Interviewer: The target is the ribonuclease VapC from the Terrabacteria group: MRAVFVDTSALVALKNKSNTNHLEASRCFQELLATGTRLITTNFVFDETYTLLQRRMNHEVAVEFGKTLRASEIIRYLRITKELEDKAWEIAVKYKDKSFSFTDCTSFAVMESLGIREAFAFDECFGQFGLQVVP

The starting binder is a nanobody, numbered sequentially along its chain: DVQLVESGGGLVQPGGSLRLSCAASESLSNILGVAWYRQGPGEQRELVAVIIWDGSPLYADSVKGRFTISRDNAKNMVYLLMSNLRPEDTAVYYCNRSARDPWGQGTQVTVSS

This is the structural model for those sequences.
């Protein structure tokens, strides 16, 4: 069964119709849903996405996003554990030549722990970590 | 656990129209997207159309320009308006949030003279 990690850059592209990647993100998301792909994200991605939407758009958009994601049964919403935070820290320390945010490192840790090799993202960091990126 | 129930199928002549309905057991505002699929006799189930939370639609090439997917949040309904129907559109039609969810009974559409 195909599983895809959903990154902040994809969620922002989906929610902001003015985002350069909006149309491509919408098409990709529709195809992922229609093919029954397992979609996974985390509370760290939620935090980052909510904060960006509130700052770059407005409070109403950010809250609407939060209600939709928190109520969803289709995107599996994982909480980052202490074990996953520790793995994310190790990744951050190891990849000194890369500009990975800590949220990115937690995403990589989740993906490695669950054997997920694909990310729905518009961020080059996932490819730099050796993961496949969609679209 | 969200349940989606299909209705609105029937017998129609080629060139005719039908509107299928997909009734959701909870608010559509909590559902990321709904897709229509169909399965003809002896065929595998195939995607027809998708609508996501912002109303954006996606259509299979075989139905573009003939079918319209829409949603009514107040009624918790997703619709598939099928126009200019052809015999090859004959199938059981299903709506679902994801291909991973259990399938409903479906609604039969038959396009025949």
């Amino acid at each position: 069964m195909r599983a895809v990690f959903v990154d902040t850059s994809a969620l922002v592209a989906l929610k902001n119709k003015s985002n350069t990647n909006h149309l491509e993100a919408s098409r990709c998301f529709q195809e992922l849903l229609a093919t029954g792909t397992r979609l996974i994200t985390t509370n760290f991605v939620f935090d980052e996405t909510y904060t960006l939407l509130q700052r770059r758009m407005n409070h109403e958009v950010a809250v609407e996003f939060g209600k939709t994601l928190r109520a969803s049964e289709i995107i599996r919403y994982l909480r980052i554990t202490k074990e996953l935070e520790d793995k994310a820290w190790e990744i951050a320390v190891k990849y000194k030549d890369k500009s990975f945010s800590f949220t990115d490192c937690t995403s990589f840790a989740v993906m490695e722990s669950l054997g997920i090799r694909e990310a729905f993202a518009f961020d080059e960091c996932f490819g730099q970590f050796g993961l496949q990126v969609v679209p | 656990d969200v349940q989606l129930v299909e209705s609105g199928g029937g017998l129609v002549q080629p060139g005719g129209s039908l509107r299928l309905s997909c009734a959701a057991s909870e608010s559509l505002s909590n559902i990321l997207g709904v897709a229509w699929y169909r399965q003809g006799p002896g065929e595998q189930r195939e995607l027809v159309a998708v609508i996501i939370w912002d109303g954006s639609p996606l259509y299979a090439d075989s139905v573009k320009g003939r079918f319209t997917i829409s949603r009514d949040n107040a009624k918790n309904m997703v619709y598939l308006l099928m126009s200019n129907l052809r015999p090859e559109d004959t199938a059981v039609y299903y709506c679902n949030r994801s291909a991973r969810d259990p399938w409903g009974q479906g609604t039969q559409v038959t396009v025949s003279s």

Where do they meet?

Designer: On a largely helical face of the target and its adjoining loops. The binder's CDR1 lies against target Phe29 and the stretch from Thr68 to Ile75. CDR2 covers Leu14, Lys15, Phe29 and Gln30, the framework touches Ala34, and CDR3 reaches Gly36, Glu73 and Ile74. All structures and binding outcomes here are computed, not measured.

Interviewer: The first step is L58I, in the binder's CDR2. Is that a predicted gain, loss or neutral change?

Designer: A loss, with no reliable pose. Leu58 rests against target Gln30. Isoleucine is equally greasy but branches nearer the backbone, which may spoil the fit.

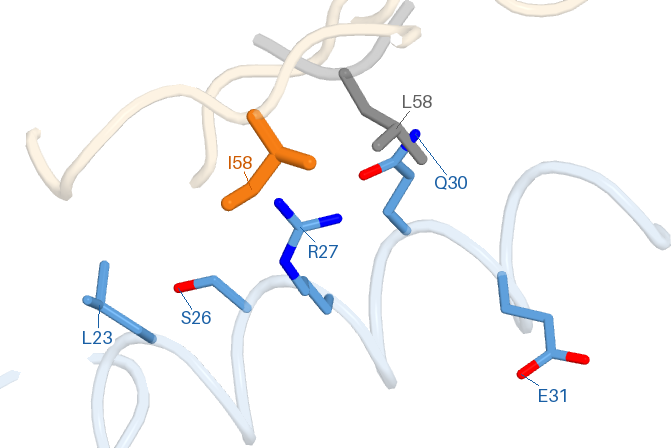
L58I near target Arg27 and Gln30, with the old side chain gray, the new one orange and target residues blue. Dashes in these pictures mark polar contacts in a single prediction; the text follows the consensus of the predictions, so the two can differ.

Interviewer: Is the CDR3 variant A99G/R100S predicted to bind more strongly?

Designer: No, more weakly, and its placement is uncertain. Binder Ala99 only grazes target Leu33 through Gly36, while Arg100 lies against Met1 and Gly36. Shrinking both may give up useful surface, despite removing a positive charge near target Arg38. Their effects can't be separated.

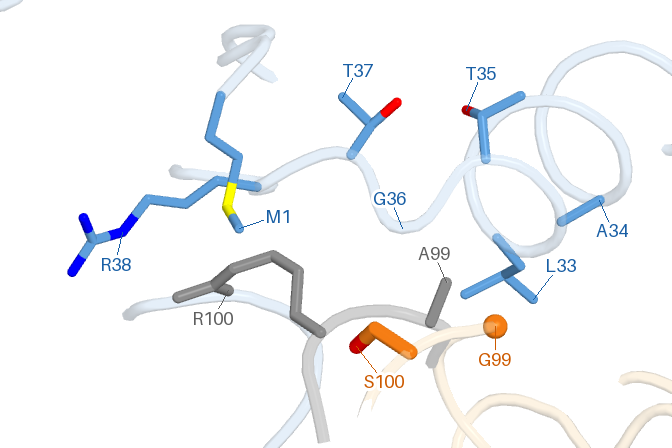
A99G/R100S beside target Met1 and Leu33 through Arg38.

Interviewer: Could L32V, in CDR1, give a tighter hold?

Designer: No, the predicted hold is looser, without a dependable pose. Binder Leu32 nestles among target Phe29, Thr68, Ser72, Ile74 and Ile75. Valine is probably too short to fill that mostly hydrophobic patch.

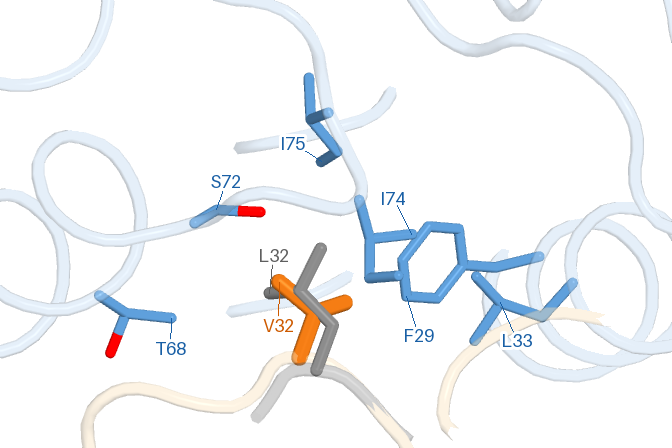
L32V amid target Phe29, Thr68, Ile74 and Ile75.

Interviewer: How would you label L32D?

Designer: A predicted loss, again with no convincing pose. Aspartate would bring a charge against target Phe29, Ile74 and Ile75, and shedding its water there is likely costly.

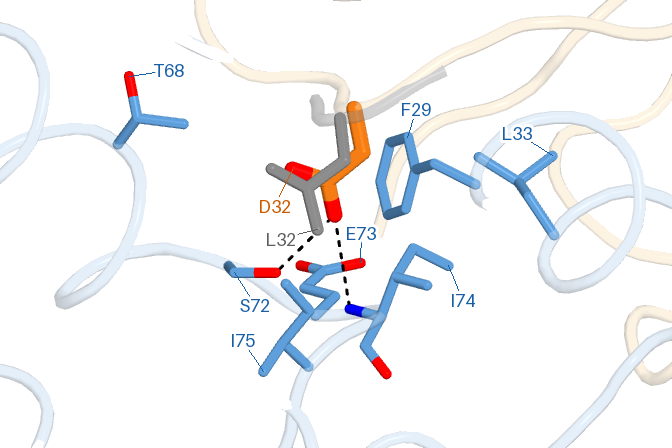
L32D near target Phe29, Glu73, Ile74 and Ile75.

Interviewer: Is W53F/P57T, in CDR2, a stronger binder than the current lead?

Designer: No, it is predicted to be weaker, and no clear pose emerges. Binder Trp53 contacts target Leu14, Lys15, Phe29 and Thr68, while Pro57 just brushes Gln30. The pair shrinks an aromatic side chain and frees the backbone from proline's constraint, so either could be responsible.

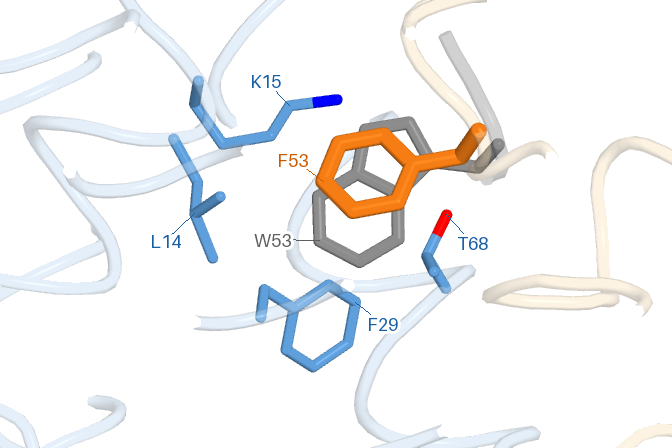
W53F beside target Leu14, Lys15, Phe29 and Thr68.

Interviewer: Could S98G/A99N, in CDR3, tighten the hold?

Designer: Yes, the modelled hold is far tighter, and this becomes the current lead. Binder Ser98 and Ala99 hardly engaged the target. Now Gly98 makes a backbone-to-backbone hydrogen bond with target Gly36, and Asn99 leans on Thr35 and bonds to its backbone. Binder Arg100 gains hydrogen bonds to the backbone of Leu33 and Thr37, contacts Ile74, and no longer sits close to the like-charged Arg38. Glycine's flexibility and asparagine's amide may together help CDR3 match this exposed backbone.

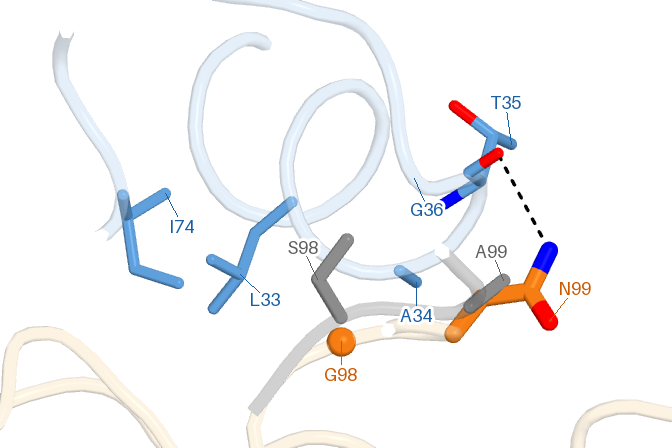
S98G/A99N along target Leu33 through Gly36 and Ile74.

Interviewer: Gain, loss or neutral for S56N, in CDR2?

Designer: A predicted loss. Binder Asn56 keeps serine's backbone hydrogen bond to target Gln30, but its larger side chain adds nothing. Elsewhere, binder Trp53 picks up target Thr68 while Arg97 loses Ile74, hinting at a small shift in seating.

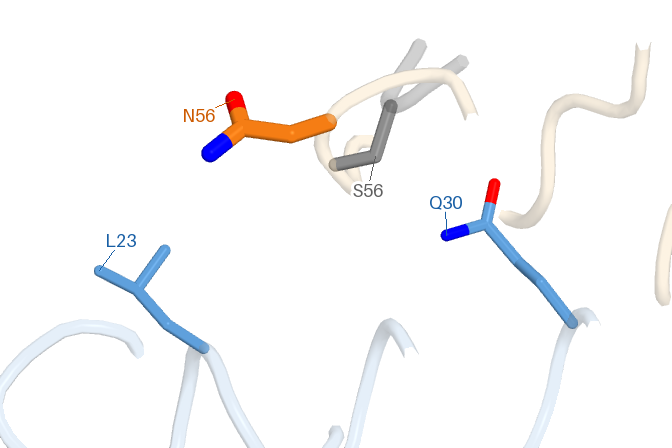
S56N near target Leu23 and Gln30.

Interviewer: Does R97K, in CDR3, make a stronger binder?

Designer: No, the two are predicted to be about equivalent, so Arg97 stays. Lysine preserves the salt bridge to target Glu73 but loses the Ile74 contact, while binder Asp1 and Val2 gain contacts with Glu73. Either positive side chain seems adequate.

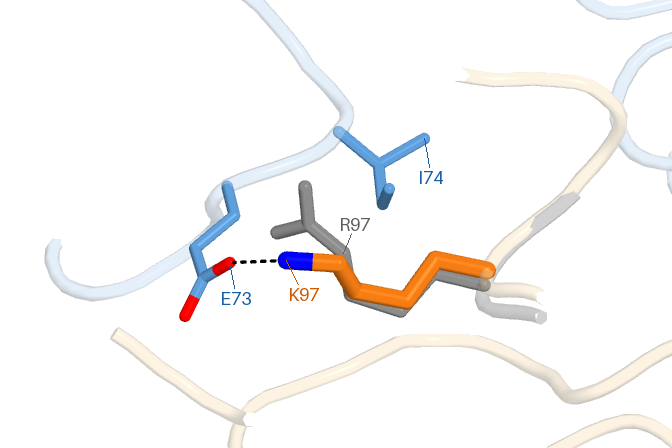
R97K beside target Glu73 and Ile74.

Interviewer: Could W53F alone give a tighter hold?

Designer: Yes, the computed hold is tighter, and it is carried forward. In the current lead, binder Trp53 rests on target Leu14 and Lys15. Phenylalanine keeps both and adds Phe29. Binder Ser29 gains a backbone hydrogen bond to target Thr68, which Leu32 also touches, so the smaller ring may let CDR1 settle closer. The earlier attempt included P57T and a different CDR3, and either could explain the contrast.

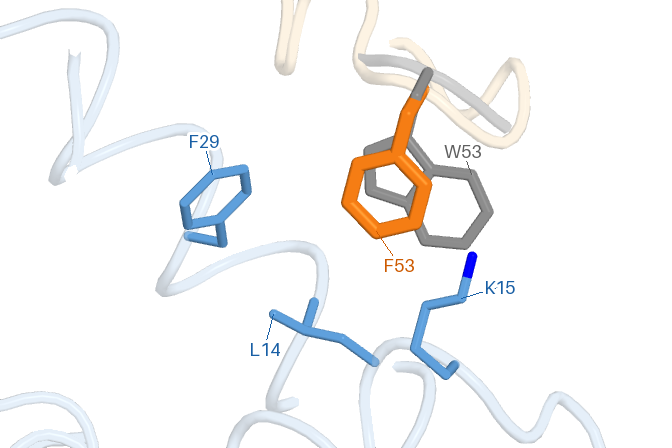
W53F against target Leu14, Lys15 and Phe29.

Interviewer: What label goes on I52F, next door?

Designer: A large predicted loss, with no trustworthy pose. Binder Ile52 fits against Ser26, Phe29 and Gln30 on a target helix. A rigid aromatic ring probably needs more room than that spot offers.

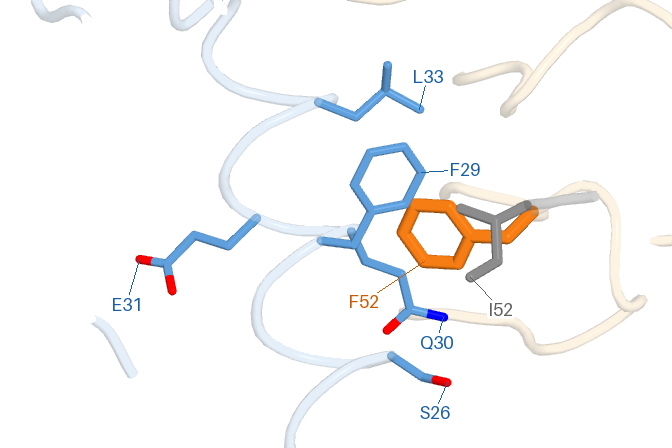
I52F, laid onto the earlier design's pose, near target Ser26, Phe29 and Gln30.

Interviewer: Is S56W stronger than the current lead?

Designer: No, it is predicted to be far weaker, and it can't be placed with confidence. Binder Ser56 reaches target Gln30 through a backbone hydrogen bond, and tryptophan's bulk may prevent that close approach.

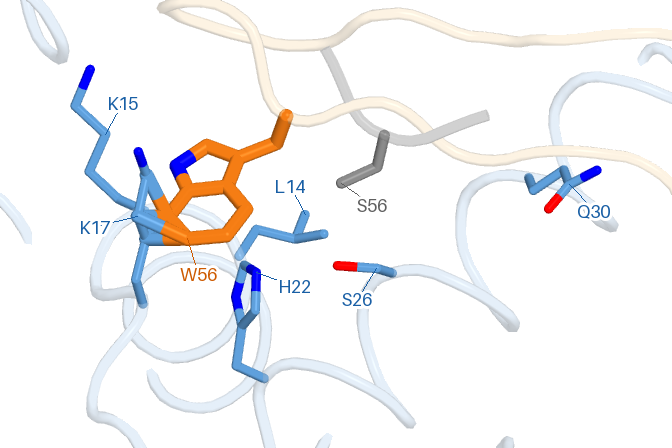
S56W near target His22, Ser26 and Gln30.

Interviewer: Could L58V tighten the grip?

Designer: No, the predicted grip is much looser. Valine still touches target Gln30, but binder Pro57 loses its backbone hydrogen bond to that residue, and Leu32 loses target Thr68. Valine and isoleucine both branch at the beta carbon, suggesting that leucine's shape matters here.

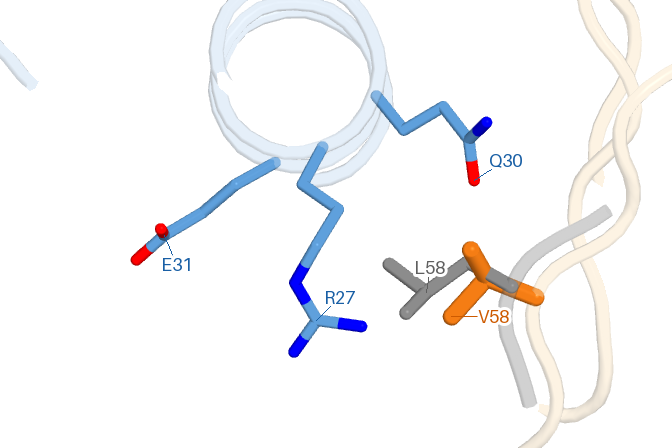
L58V beside target Arg27, Gln30 and Glu31.

Interviewer: Is G98N/N99M a gain, a loss or neutral?

Designer: A large loss in predicted binding. Binder Gly98 only skims the target in the current lead, and Asn99 rests on Thr35. The new Asn98 contacts Leu33, Gly36 and Ile74 and bonds to the backbone of Gly36 and Thr37, while Met99 spreads over Ala34 through Gly36. But binder Arg100 loses its Leu33 bond and Gly36 contact, and Ser29 its bond to Thr68. The added contacts may come at the cost of displacing better ones.

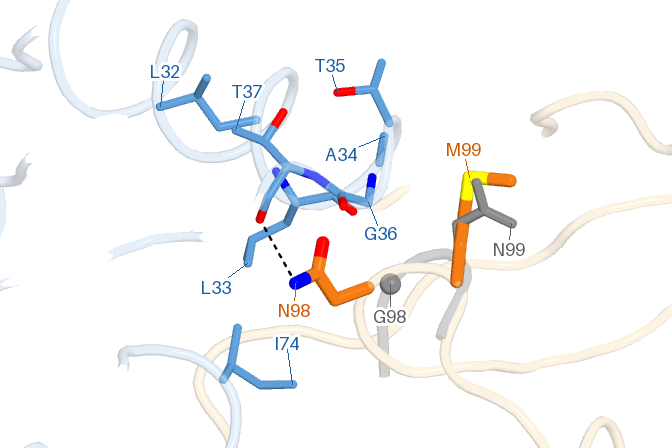
G98N/N99M along target Leu33 through Thr37 and Ile74.

Interviewer: Does S56L bind more strongly?

Designer: No, far more weakly in the prediction. Leucine keeps the backbone bond to target Gln30 and reaches Leu23. However, binder Phe53 loses Phe29, Pro57 its bond to Gln30, and Asn99 its packing against Thr35. Asparagine, tryptophan and leucine all fare worse than serine, which points to size as the likely problem.

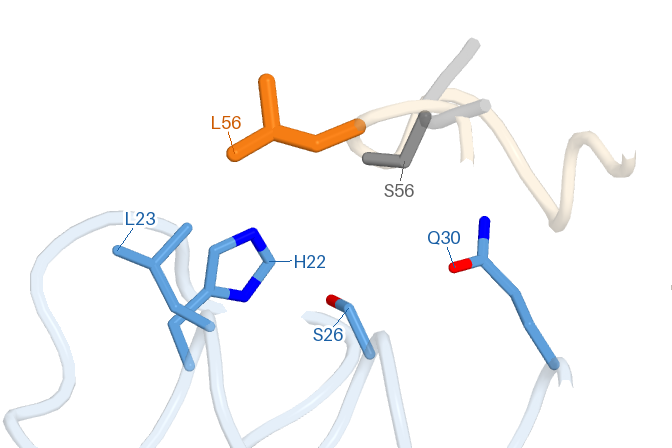
S56L near target Leu23, Ser26 and Gln30.

Interviewer: Could D54N, in CDR2, give a firmer hold?

Designer: Yes, a firmer hold is predicted, and this becomes the current lead. Binder Asp54 sits at the fringe of target Leu14, Lys17, His22 and Ser26. Asparagine hydrogen-bonds to Ser26 and to the backbone of Leu14. It is about the same size, but neutral and able to donate hydrogen bonds, which plausibly suits an exposed backbone carbonyl.

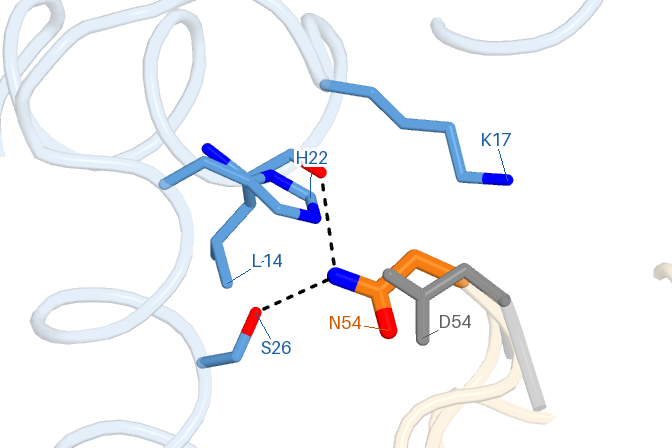
D54N among target Leu14, Lys17, His22 and Ser26.

Interviewer: How do you label I52S?

Designer: A predicted loss. Serine keeps isoleucine's contact with target Phe29 but gives up Ser26 and Gln30. Binder Ser56 gains a hydrogen bond to Ser26, while Pro57 loses its own to Gln30. Serine seems to underfill the space that phenylalanine probably overfills.

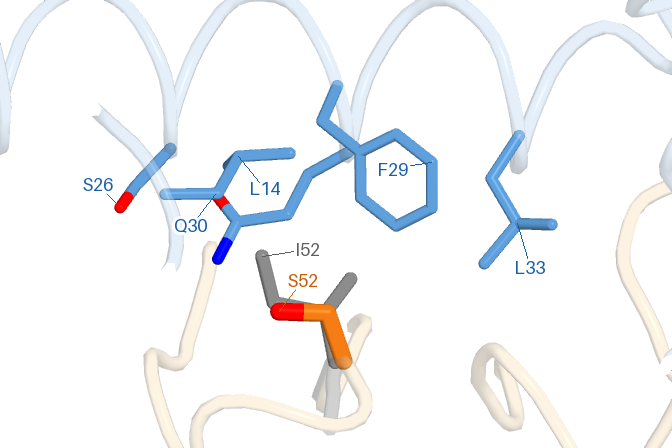
I52S facing target Ser26, Phe29 and Gln30.

Interviewer: Is P57S a stronger binder?

Designer: No, it is modelled as roughly equivalent, so Pro57 stays. The hydrogen bond to target Gln30 uses the binder's backbone and survives the substitution. Binder Ser56 also bonds to target Ser26, without evident benefit.

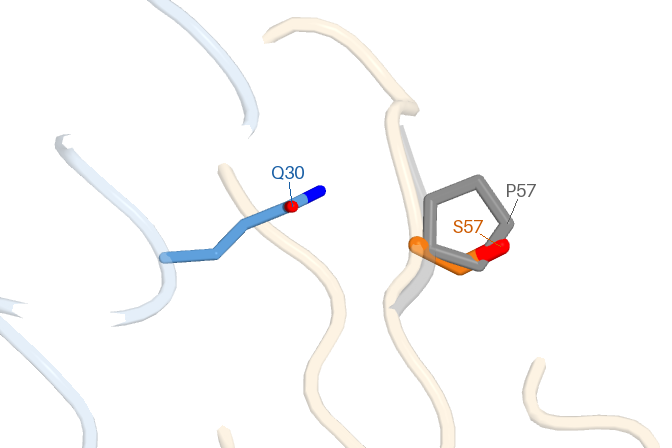
P57S beside target Gln30.

Interviewer: Which design is best overall?

Designer: The one carrying W53F/D54N/S98G/A99N, which has a confidently modelled interface and far better predicted binding than the start: DVQLVESGGGLVQPGGSLRLSCAASESLSNILGVAWYRQGPGEQRELVAVIIFNGSPLYADSVKGRFTISRDNAKNMVYLLMSNLRPEDTAVYYCNRGNRDPWGQGTQVTVSS

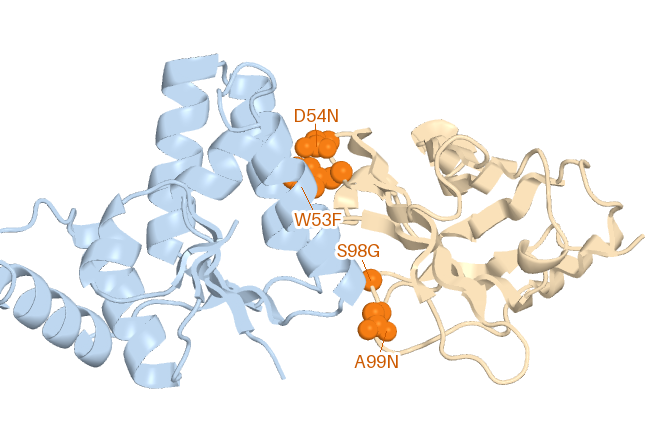
The final complex, with the target pale blue, the binder pale orange and side chains that differ from the start as orange spheres.

Interviewer: What does this target want from a binder?

Designer: The predictions favor closely fitted hydrophobic side chains around target Phe29: binder Leu32, which also meets Ile74 and Ile75, Ile52 against the helix, and Phe53 by Leu14 and Lys15. Beside target Gln30, they favor leucine at binder position 58 and a small residue at 56, while 57 accepts proline or serine.

Around that core, they favor hydrogen bonds to the target's backbone, from binder Asn54 to Leu14, and from Asn99 and Arg100 to the Leu33 through Thr37 stretch, with glycine at 98 as Asn99's companion. Arginine or lysine at binder position 97 pairs with target Glu73.

They disfavor shortening or charging binder position 32, a much larger or smaller residue at 52, bulk at 56, beta branching at 58, and enlarging 98 and 99 together. A new contact appears to be worth little if it unseats those already in place.